# Tuning a nanobody against a Marinomonas stress-responsive barrel protein

The target is a stress-responsive alpha-beta barrel domain protein from Marinomonas mediterranea, and the binder is a nanobody, numbered sequentially along its chain. All structures and binding effects described here come from prediction, not laboratory measurement.

Target sequence: MLQHYVVLKYQPETPESHINEFIARMRTLEKEIEHVKYLEIGRDELKEGRSWDLILIMKFESLDSLRAYQEHPKHQDIMRFNGVYVDNIAAIDYTI

Starting nanobody: EVQLVESGGGLVQAGGSLRLSCVASGIIVETSVLAWYRQPPGNERDWVATIFDDQIRYADSVKGRFTVSRDNAKNTLYLQMNSLEPEDTATYYCWDLLNRIWGQGTLVTVSS

Co-folded model of the target and the binder:
């Protein structure tokens, strides 16, 4: 299984309603794209200087499955919706 | 090998206009998540605007005065700044979100 972690920092003026809608769209995406084997979404609670805002924890069967997910039109639609609100992004990927 | 080069900064009187350019190499501007940030003297970088595909978002402080556009043939991102105010004085940077690359910046000074 390929572990895929993405952490997001949103722009300061990002509405709470946008983040909630992003989470809702990601939950729908999990149901619609078979390559997504696991999705956990976490909101940061501590709000400290080093804190980011949101984490996606995902699992895929392979690198090819991750690529298929990334290229899927529904994923691209969510990225267009979310991407213009994102201040910074980081990722880590490894196999278990 | 990703590079972003800003230009077009300078000295302008309040109420004036400038257009900044960000020429990209190693990425395709048309399909990238690109942003403008600015750093006022002695302050942190502030978000100005982000463009991705057909979506554009602006900070409230510049909305209606600044416009982001692209020239895909020249692989260039633009920031048109109108009705400039002294508070707009800053070094302006373009930012590539996914590669986490900054340009070197271009200085804009708005005199009163």
């Amino acid at each position: 299984m390929l572990q895929h972690y993405v952490v997001l920092k949103y722009q300061p003026e990002t509405p709470e309603s946008h983040i909630n809608e992003f989470i809702a769209r990601m939950r729908t995406l999990e149901k619609e794209i078979e390559h997504v084997k696991y999705l956990e979404i976490g909101r940061d609670e501590l709000k400290e200087g080093r804190s980011w805002d949101l984490i996606l924890i995902m699992k895929f069967e392979s690198l090819d499955s991750l690529r298929a997910y990334q290229e899927h039109p529904k994923h691209q639609d969510i990225m267009r919706f979310n991407g213009v609100y994102v201040d910074n992004i980081a990722a880590i990927d490894y196999t278990i | 090998e990703v590079q972003l080069v800003e230009s077009g900064g300078g000295l302008v009187q309040a109420g004036g206009s400038l257009r900044l350019s960000c020429v990209a190499s190693g990425i395709i501007v048309e399909t990238s998540v690109l942003a403008w940030y600015r750093q006022p003297p002695g302050n942190e970088r502030d978000w100005v605007a982000t463009i991705f595909d057909d979506q554009i978002r602006y900070a409230d402080s510049v909305k209606g005065r600044f416009t982001v556009s692209r020239d895909n043939a020249k692989n260039t991102l633009y920031l048109q700044m109108n009705s400039l105010e002294p508070e707009d004085t800053a070094t302006y940077y373009c930012w590539d979100l996914l590669n986490r690359i900054w340009g070197q910046g271009t200085l804009v000074t708005v005199s009163s």

The nanobody sits across a target helix and the strand that follows it. In CDR2, Phe52, Asp53 and Gln55 gather around the target's Arg80, with Asp53 forming a salt bridge, while Thr50 and Arg57 hydrogen-bond to the target's Gln11. In CDR3, Leu97 and Leu98 rest on the strand at Ile89. From the framework, Tyr37 hydrogen-bonds to the target's Asp87, Trp47 lies against Gln11, and Asp60 sits by the like-charged Glu13. All mutations below are in the binder.

## Candidate 1: L97F

L97F enlarges the CDR3 leucine that touches the target's Val86, Asn88 and Ile89. Once it is adopted, the binder is predicted to bind far more loosely. No reliable pose emerges, so perhaps the ring cannot be accommodated in these surroundings. We keep the starting design.

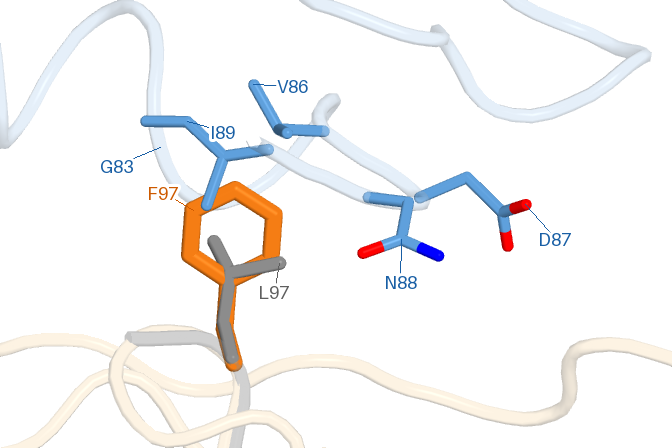
L97F near the target's Val86, Asn88 and Ile89, with the old side chain gray, the new one orange and target residues blue. The close-ups each come from a single predicted structure, whose polar contacts are dashed; the discussion ignores those that don't recur across predictions.

## Candidate 2: F52Y+L97F+R100Q

F52Y+L97F+R100Q pairs the same ring with a hydroxyl on Phe52, which contacts the target's Met79 and Arg80, and the removal of Arg100, which grazes Trp52 and Asn88 through Ala90 of the target. For this binder, the combination is predicted to help binding.

The pose shifts. Phe97 now lies on Met79, Gly83 and Val86, and Tyr52 on Arg80 and Val84. The binder's Val33 joins in at Arg80 and Gly83, while Asp53 loses its salt bridge. The ring seems to need company, though we cannot apportion credit from this comparison. All three mutations carry forward.

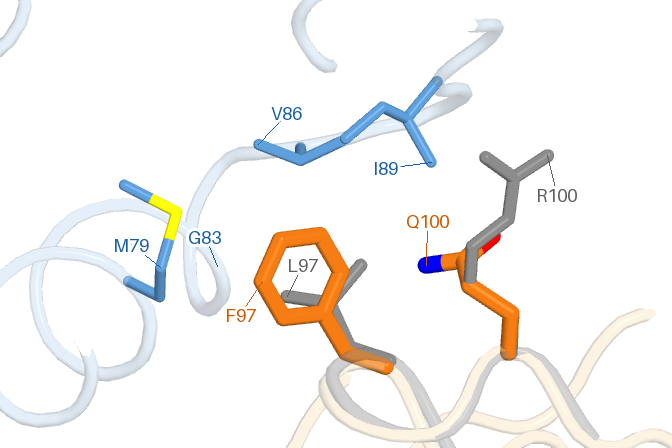
L97F and R100Q with the target's Met79, Gly83, Val86 and Ile89.

## Candidate 3: L98P

L98P alters a CDR3 leucine that now only brushes the target's Gln76, Met79 and Arg80. With proline introduced, the predicted verdict is impaired binding. Pro98 makes no lasting contact, and its constrained backbone may distort the loop beside Phe97. Leucine stays.

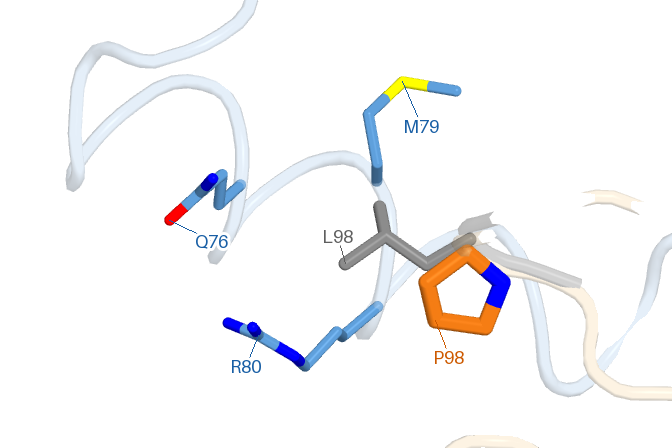
L98P beside the target's Gln76, Met79 and Arg80.

## Candidate 4: Y52F

Y52F takes the hydroxyl off the ring that rests on the target's Arg80 and Val84. For predicted binding, this is likely a wash, and we keep tyrosine. Phenylalanine makes the same contacts, so the hydroxyl looks dispensable. This candidate also differs from candidate 1 only by R100Q, which suggests that replacing Arg100 is what lets Phe97 work.

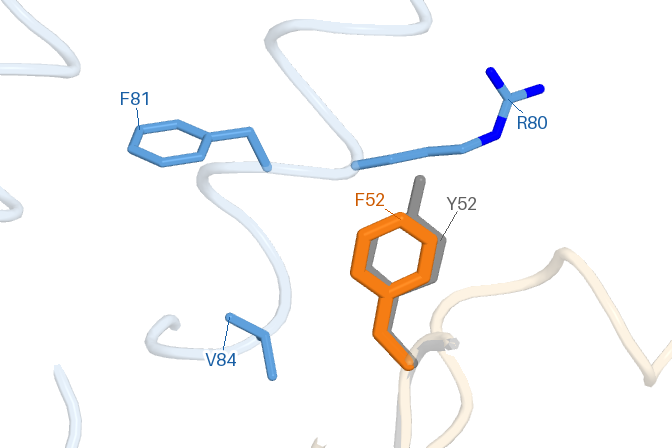
Y52F with the target's Arg80, Phe81 and Val84.

## Candidate 5: V33N+Q55V+Q100R

In V33N+Q55V+Q100R, Val33 of CDR1 has been touching the target's Arg80 and Gly83, Gln55 touching Val84, and Gln100 skimming Ile89. Predicted affinity falls steeply relative to the best design so far, and we drop the set. The complex has no dependable pose. Pairing Arg100 with Phe97 again is suspect, as is a polar residue at 33, but the effects cannot be separated.

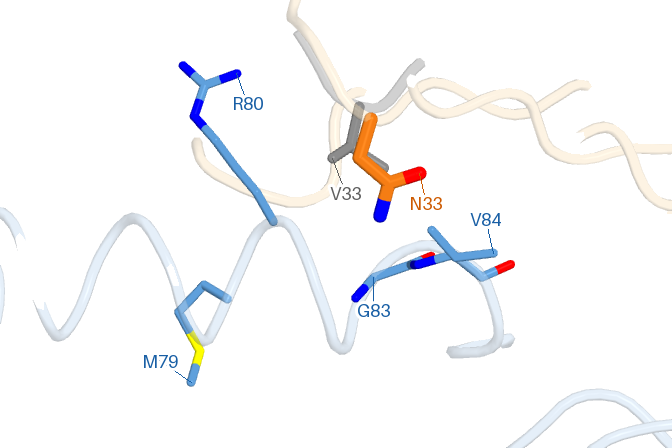
V33N near the target's Met79, Arg80, Gly83 and Val84.

## Candidate 6: T50P

T50P replaces a CDR2 threonine that hydrogen-bonds to the target's Gln11 and leans on Val84. Introduce it and you get a severe decline in predicted binding, with no trustworthy pose. Proline lacks the hydroxyl and probably disturbs the binder's own strand. Thr50 stays.

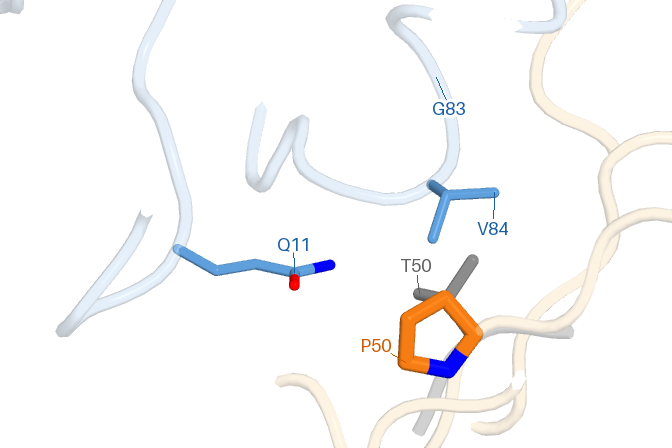
T50P with the target's Gln11, Gly83 and Val84.

## Candidate 7: W95K

W95K swaps a bulky tryptophan at the base of CDR3, only just reaching the target's Val86, Asp87 and Ile89, for a flexible, charged lysine. With it, the binder is predicted to bind more tightly.

Lys95 merely grazes Ile89, while the binder's Leu98 settles onto Met79. Losing bulk may let the loop seat better, and positive charge may suit nearby Asp87, although no salt bridge appears. This becomes the best design so far.

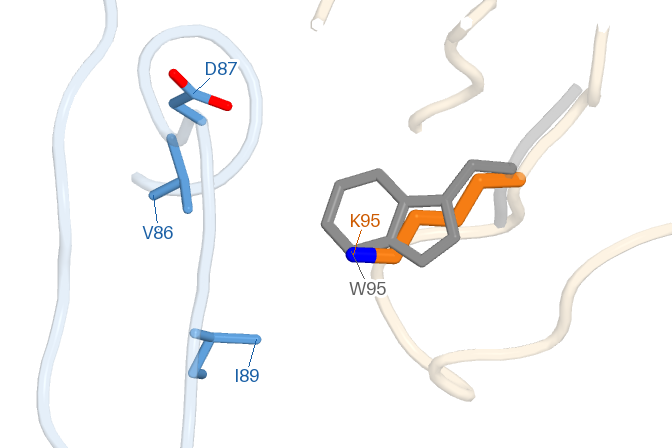
W95K near the target's Val86, Asp87 and Ile89.

## Candidate 8: F97L

F97L restores leucine where the ring covers the target's Met79, Gly83 and Val86. For this binder, the mutation is predicted to hinder binding badly. Leu97 makes only glancing contacts, and Leu98 gives up Gln76 while gaining Arg80. Glycine leaves the helix backbone exposed, and a flat ring probably covers that patch better than a branched chain. Phe97 stays.

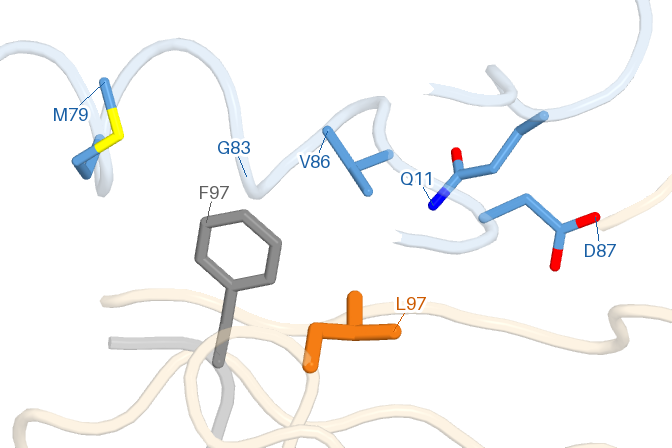
F97L with the target's Met79, Gly83, Val86 and Asp87.

## Candidate 9: T50D+R57Q+F97T

T50D+R57Q+F97T changes both CDR2 residues that hydrogen-bond to the target's Gln11 and touch Val84, along with the ring over Gly83. Arg57 also reaches Tyr85 and the backbone of Pro12. The computed verdict is heavy impairment, with no credible pose, so none is kept. Several anchors change together, and we cannot single one out.

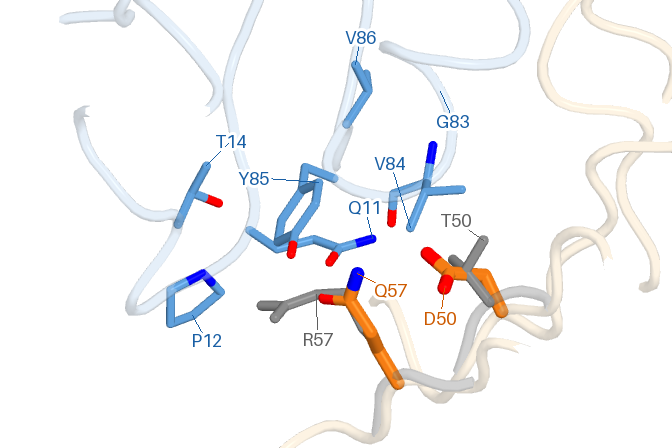
T50D and R57Q near the target's Gln11, Pro12, Val84 and Tyr85.

## Candidate 10: L98F

L98F puts a ring in place of the leucine now resting on the target's Gln76 and Met79. It is likely a major setback for predicted binding, and we keep leucine. No convincing pose forms, possibly because a rigid ring is too bulky against this part of the helix.

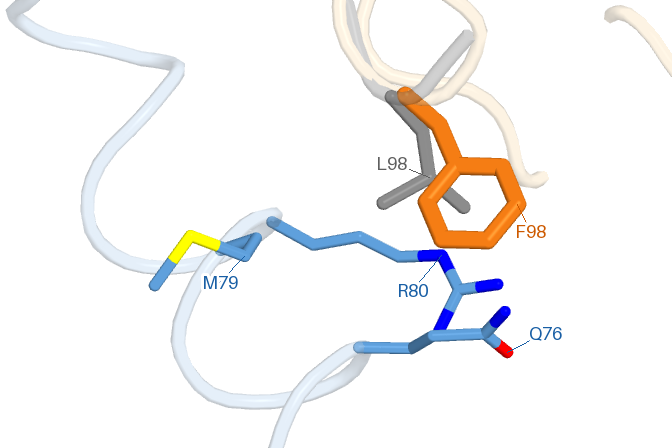
L98F beside the target's Gln76, Met79 and Arg80.

## Candidate 11: Y52V

Y52V shrinks the CDR2 residue lying on the target's Arg80 and Val84. Computed affinity falls sharply, so tyrosine remains. Valine still touches both, but the binder's Phe97 leaves Met79 and Gly83 for Asp87. The ring at 52 may therefore help position the whole binder on the helix.

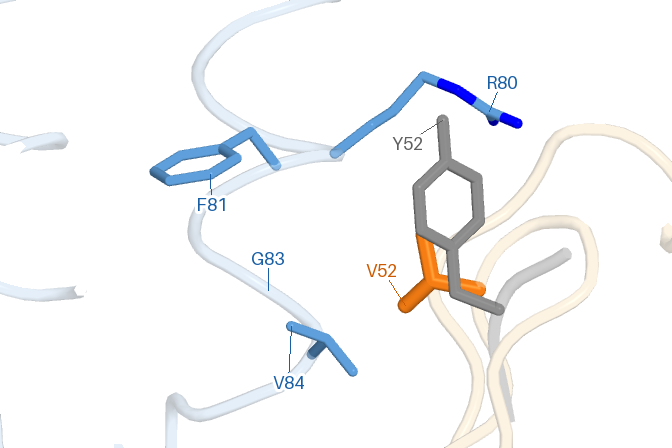
Y52V with the target's Arg80, Phe81, Gly83 and Val84.

## Candidate 12: Y52F+D53G+F97L

Y52F+D53G+F97L alters the rings on the target's Arg80 and Gly83, plus Asp53, which no longer has a stable partner. Introduce all three and predicted binding declines greatly, so we discard them. Leu97 returns to its original spot on Val86, Asn88 and Ile89, and the binder's Val33 leaves the helix. F97L alone was very costly and could account for this, though D53G is untested by itself.

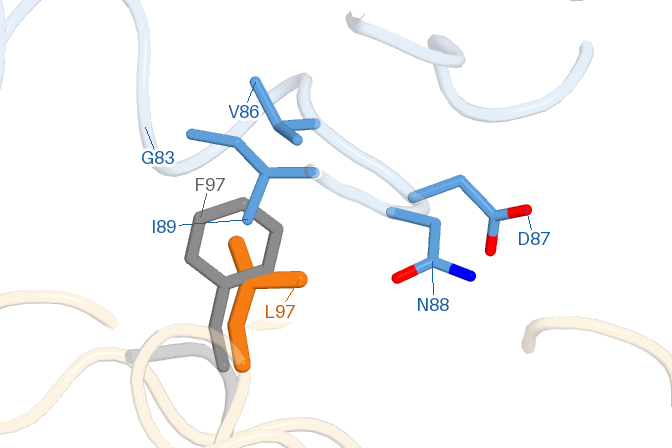
F97L with the target's Gly83, Val86, Asn88 and Ile89.

## Candidate 13: L98Y

L98Y offers the target's Gln76 and Met79 a hydroxyl-bearing ring in place of leucine. The binder is then expected to bind much more loosely, and leucine stays. As with phenylalanine, the pose is unresolved, supporting the idea that aromatic bulk fits poorly here.

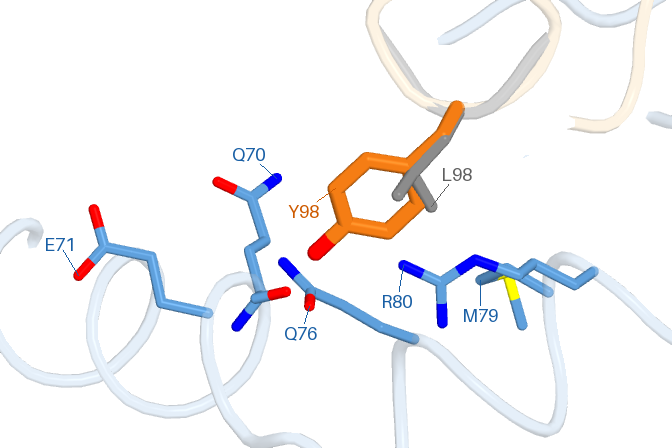
L98Y near the target's Gln76, Met79 and Arg80.

## Candidate 14: Y52T

Y52T puts a small polar residue where tyrosine meets the target's Arg80 and Val84. For this binder, it strongly hinders modelled binding and is dropped. Thr52 retains only Val84, and elsewhere the binder loses its hold on Pro12 and Phe97's contact with Met79. Threonine is probably too small to stand in for the ring.

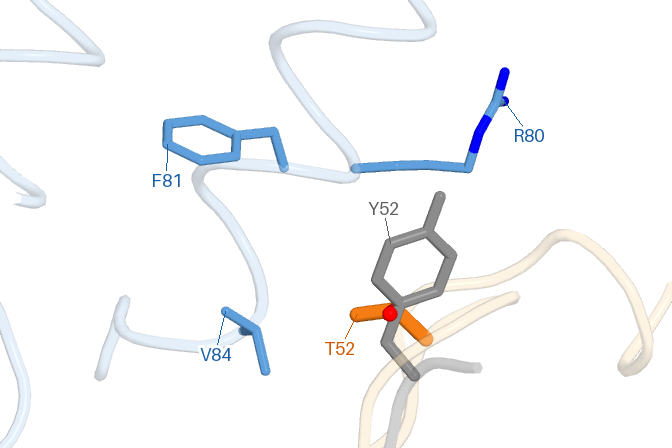
Y52T with the target's Arg80, Phe81 and Val84.

## Candidate 15: L98M

L98M gives the position on the target's Gln76 and Met79 a longer, unbranched side chain. The predicted verdict is improvement. Met98 keeps both contacts and adds Arg80, although Phe97 lets go of Met79. A flexible hydrophobic chain can presumably follow the helix surface where rigid rings cannot. Met98 carries forward.

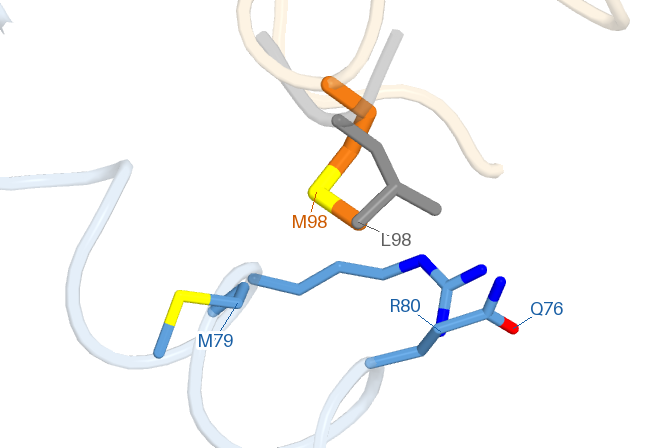
L98M beside the target's Gln76, Met79 and Arg80.

## Candidate 16: Y52M

Y52M tries methionine in place of the ring on the target's Arg80 and Val84. This is likely a large setback for computed binding, and tyrosine stays. Met52 touches the same residues, so the contacts do not explain the loss. Taken with valine and threonine, it suggests a need for a flat aromatic face, which can stack against arginine.

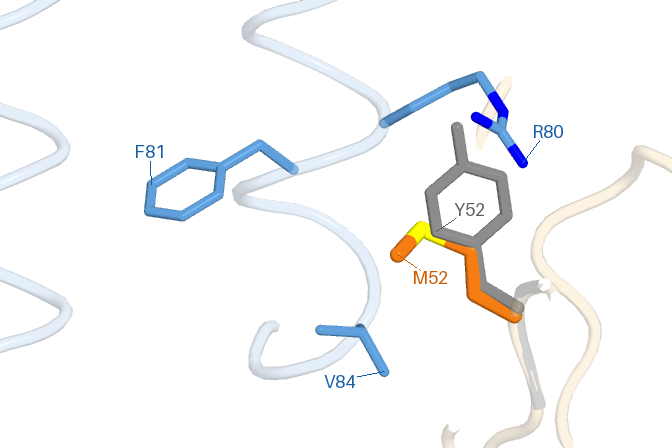
Y52M with the target's Arg80, Phe81 and Val84.

## Candidate 17: I28L

I28L changes a CDR1 isoleucine that has no persistent target contact. Predicted affinity stays about level with the best design so far. Leucine makes no contact either, as you might expect of a conservative swap away from the interface. We keep Ile28.

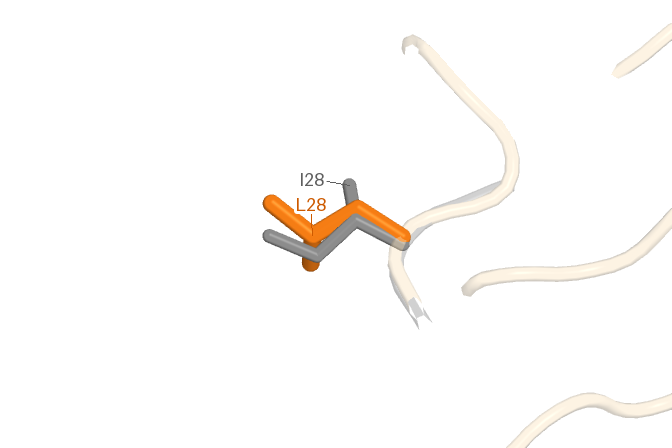
I28L, with no target residue close enough to draw.

## Candidate 18: T31D

T31D adds negative charge at a CDR1 threonine on the fringe of the target's Arg80. Introduce it and you get essentially no shift in predicted binding. Asp31 also just grazes the arginine, probably too peripheral for a useful salt bridge. Thr31 remains.

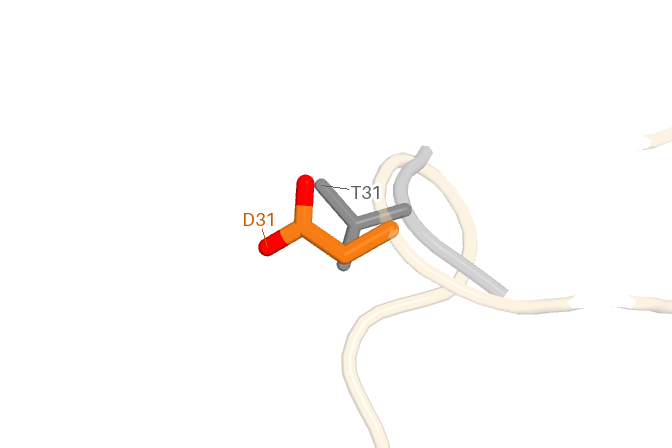
T31D, shown without target residues because none is near enough.

## Candidate 19: R57S

R57S shortens the CDR2 arginine that hydrogen-bonds to the target's Gln11 and lies along Val84 and Tyr85. With serine, the binder is predicted to bind far more loosely, so Arg57 stays. Ser57 bonds to the Val84 backbone and still touches Tyr85, but neither it nor Thr50 now bonds to Gln11, and Trp47 loses Pro12. Arginine's length seems necessary to tie the Gln11 loop to the helix.

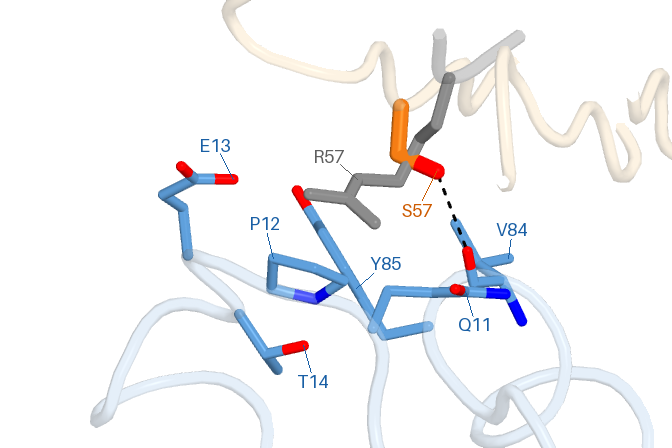
R57S with the target's Gln11, Pro12, Val84 and Tyr85.

## What this target wants

The best design overall is candidate 15, carrying F52Y+W95K+L97F+L98M+R100Q. It is predicted to bind far better than the start, through a confidently modelled interface.

Final nanobody: EVQLVESGGGLVQAGGSLRLSCVASGIIVETSVLAWYRQPPGNERDWVATIYDDQIRYADSVKGRFTVSRDNAKNTLYLQMNSLEPEDTATYYCKDFMNQIWGQGTLVTVSS

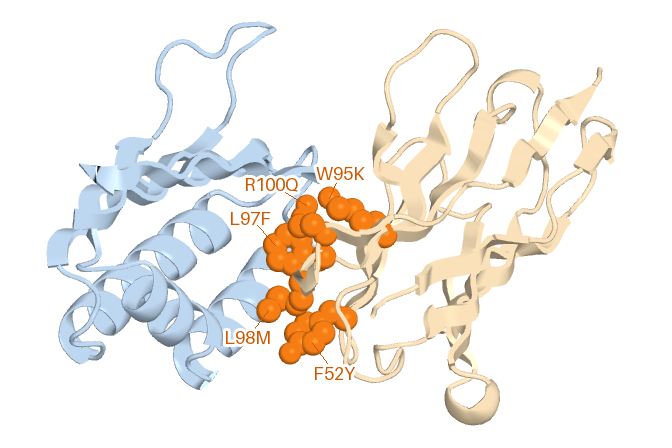
The final complex, with the target pale blue, the binder pale orange and side chains that differ from the start as orange spheres.

The predictions favor close hydrophobic coverage of the target's helix. That means an aromatic ring at binder position 52 on Arg80 and Val84, phenylalanine at 97 over Gly83 and Val86, and flexible methionine at 98 along Gln76, Met79 and Arg80. Phe97 is favored with glutamine rather than arginine at 100, and lysine is preferred to tryptophan at 95.

Around that patch, the models retain polar anchors: the binder's Thr50 and Arg57 on Gln11, and Tyr37 on Asp87. The conservative swap at 28 and added charge at 31 make little difference. The predictions disfavor non-aromatic residues at 52, proline at 50 or 98, rings at 98, a return to leucine at 97, and a short side chain at 57.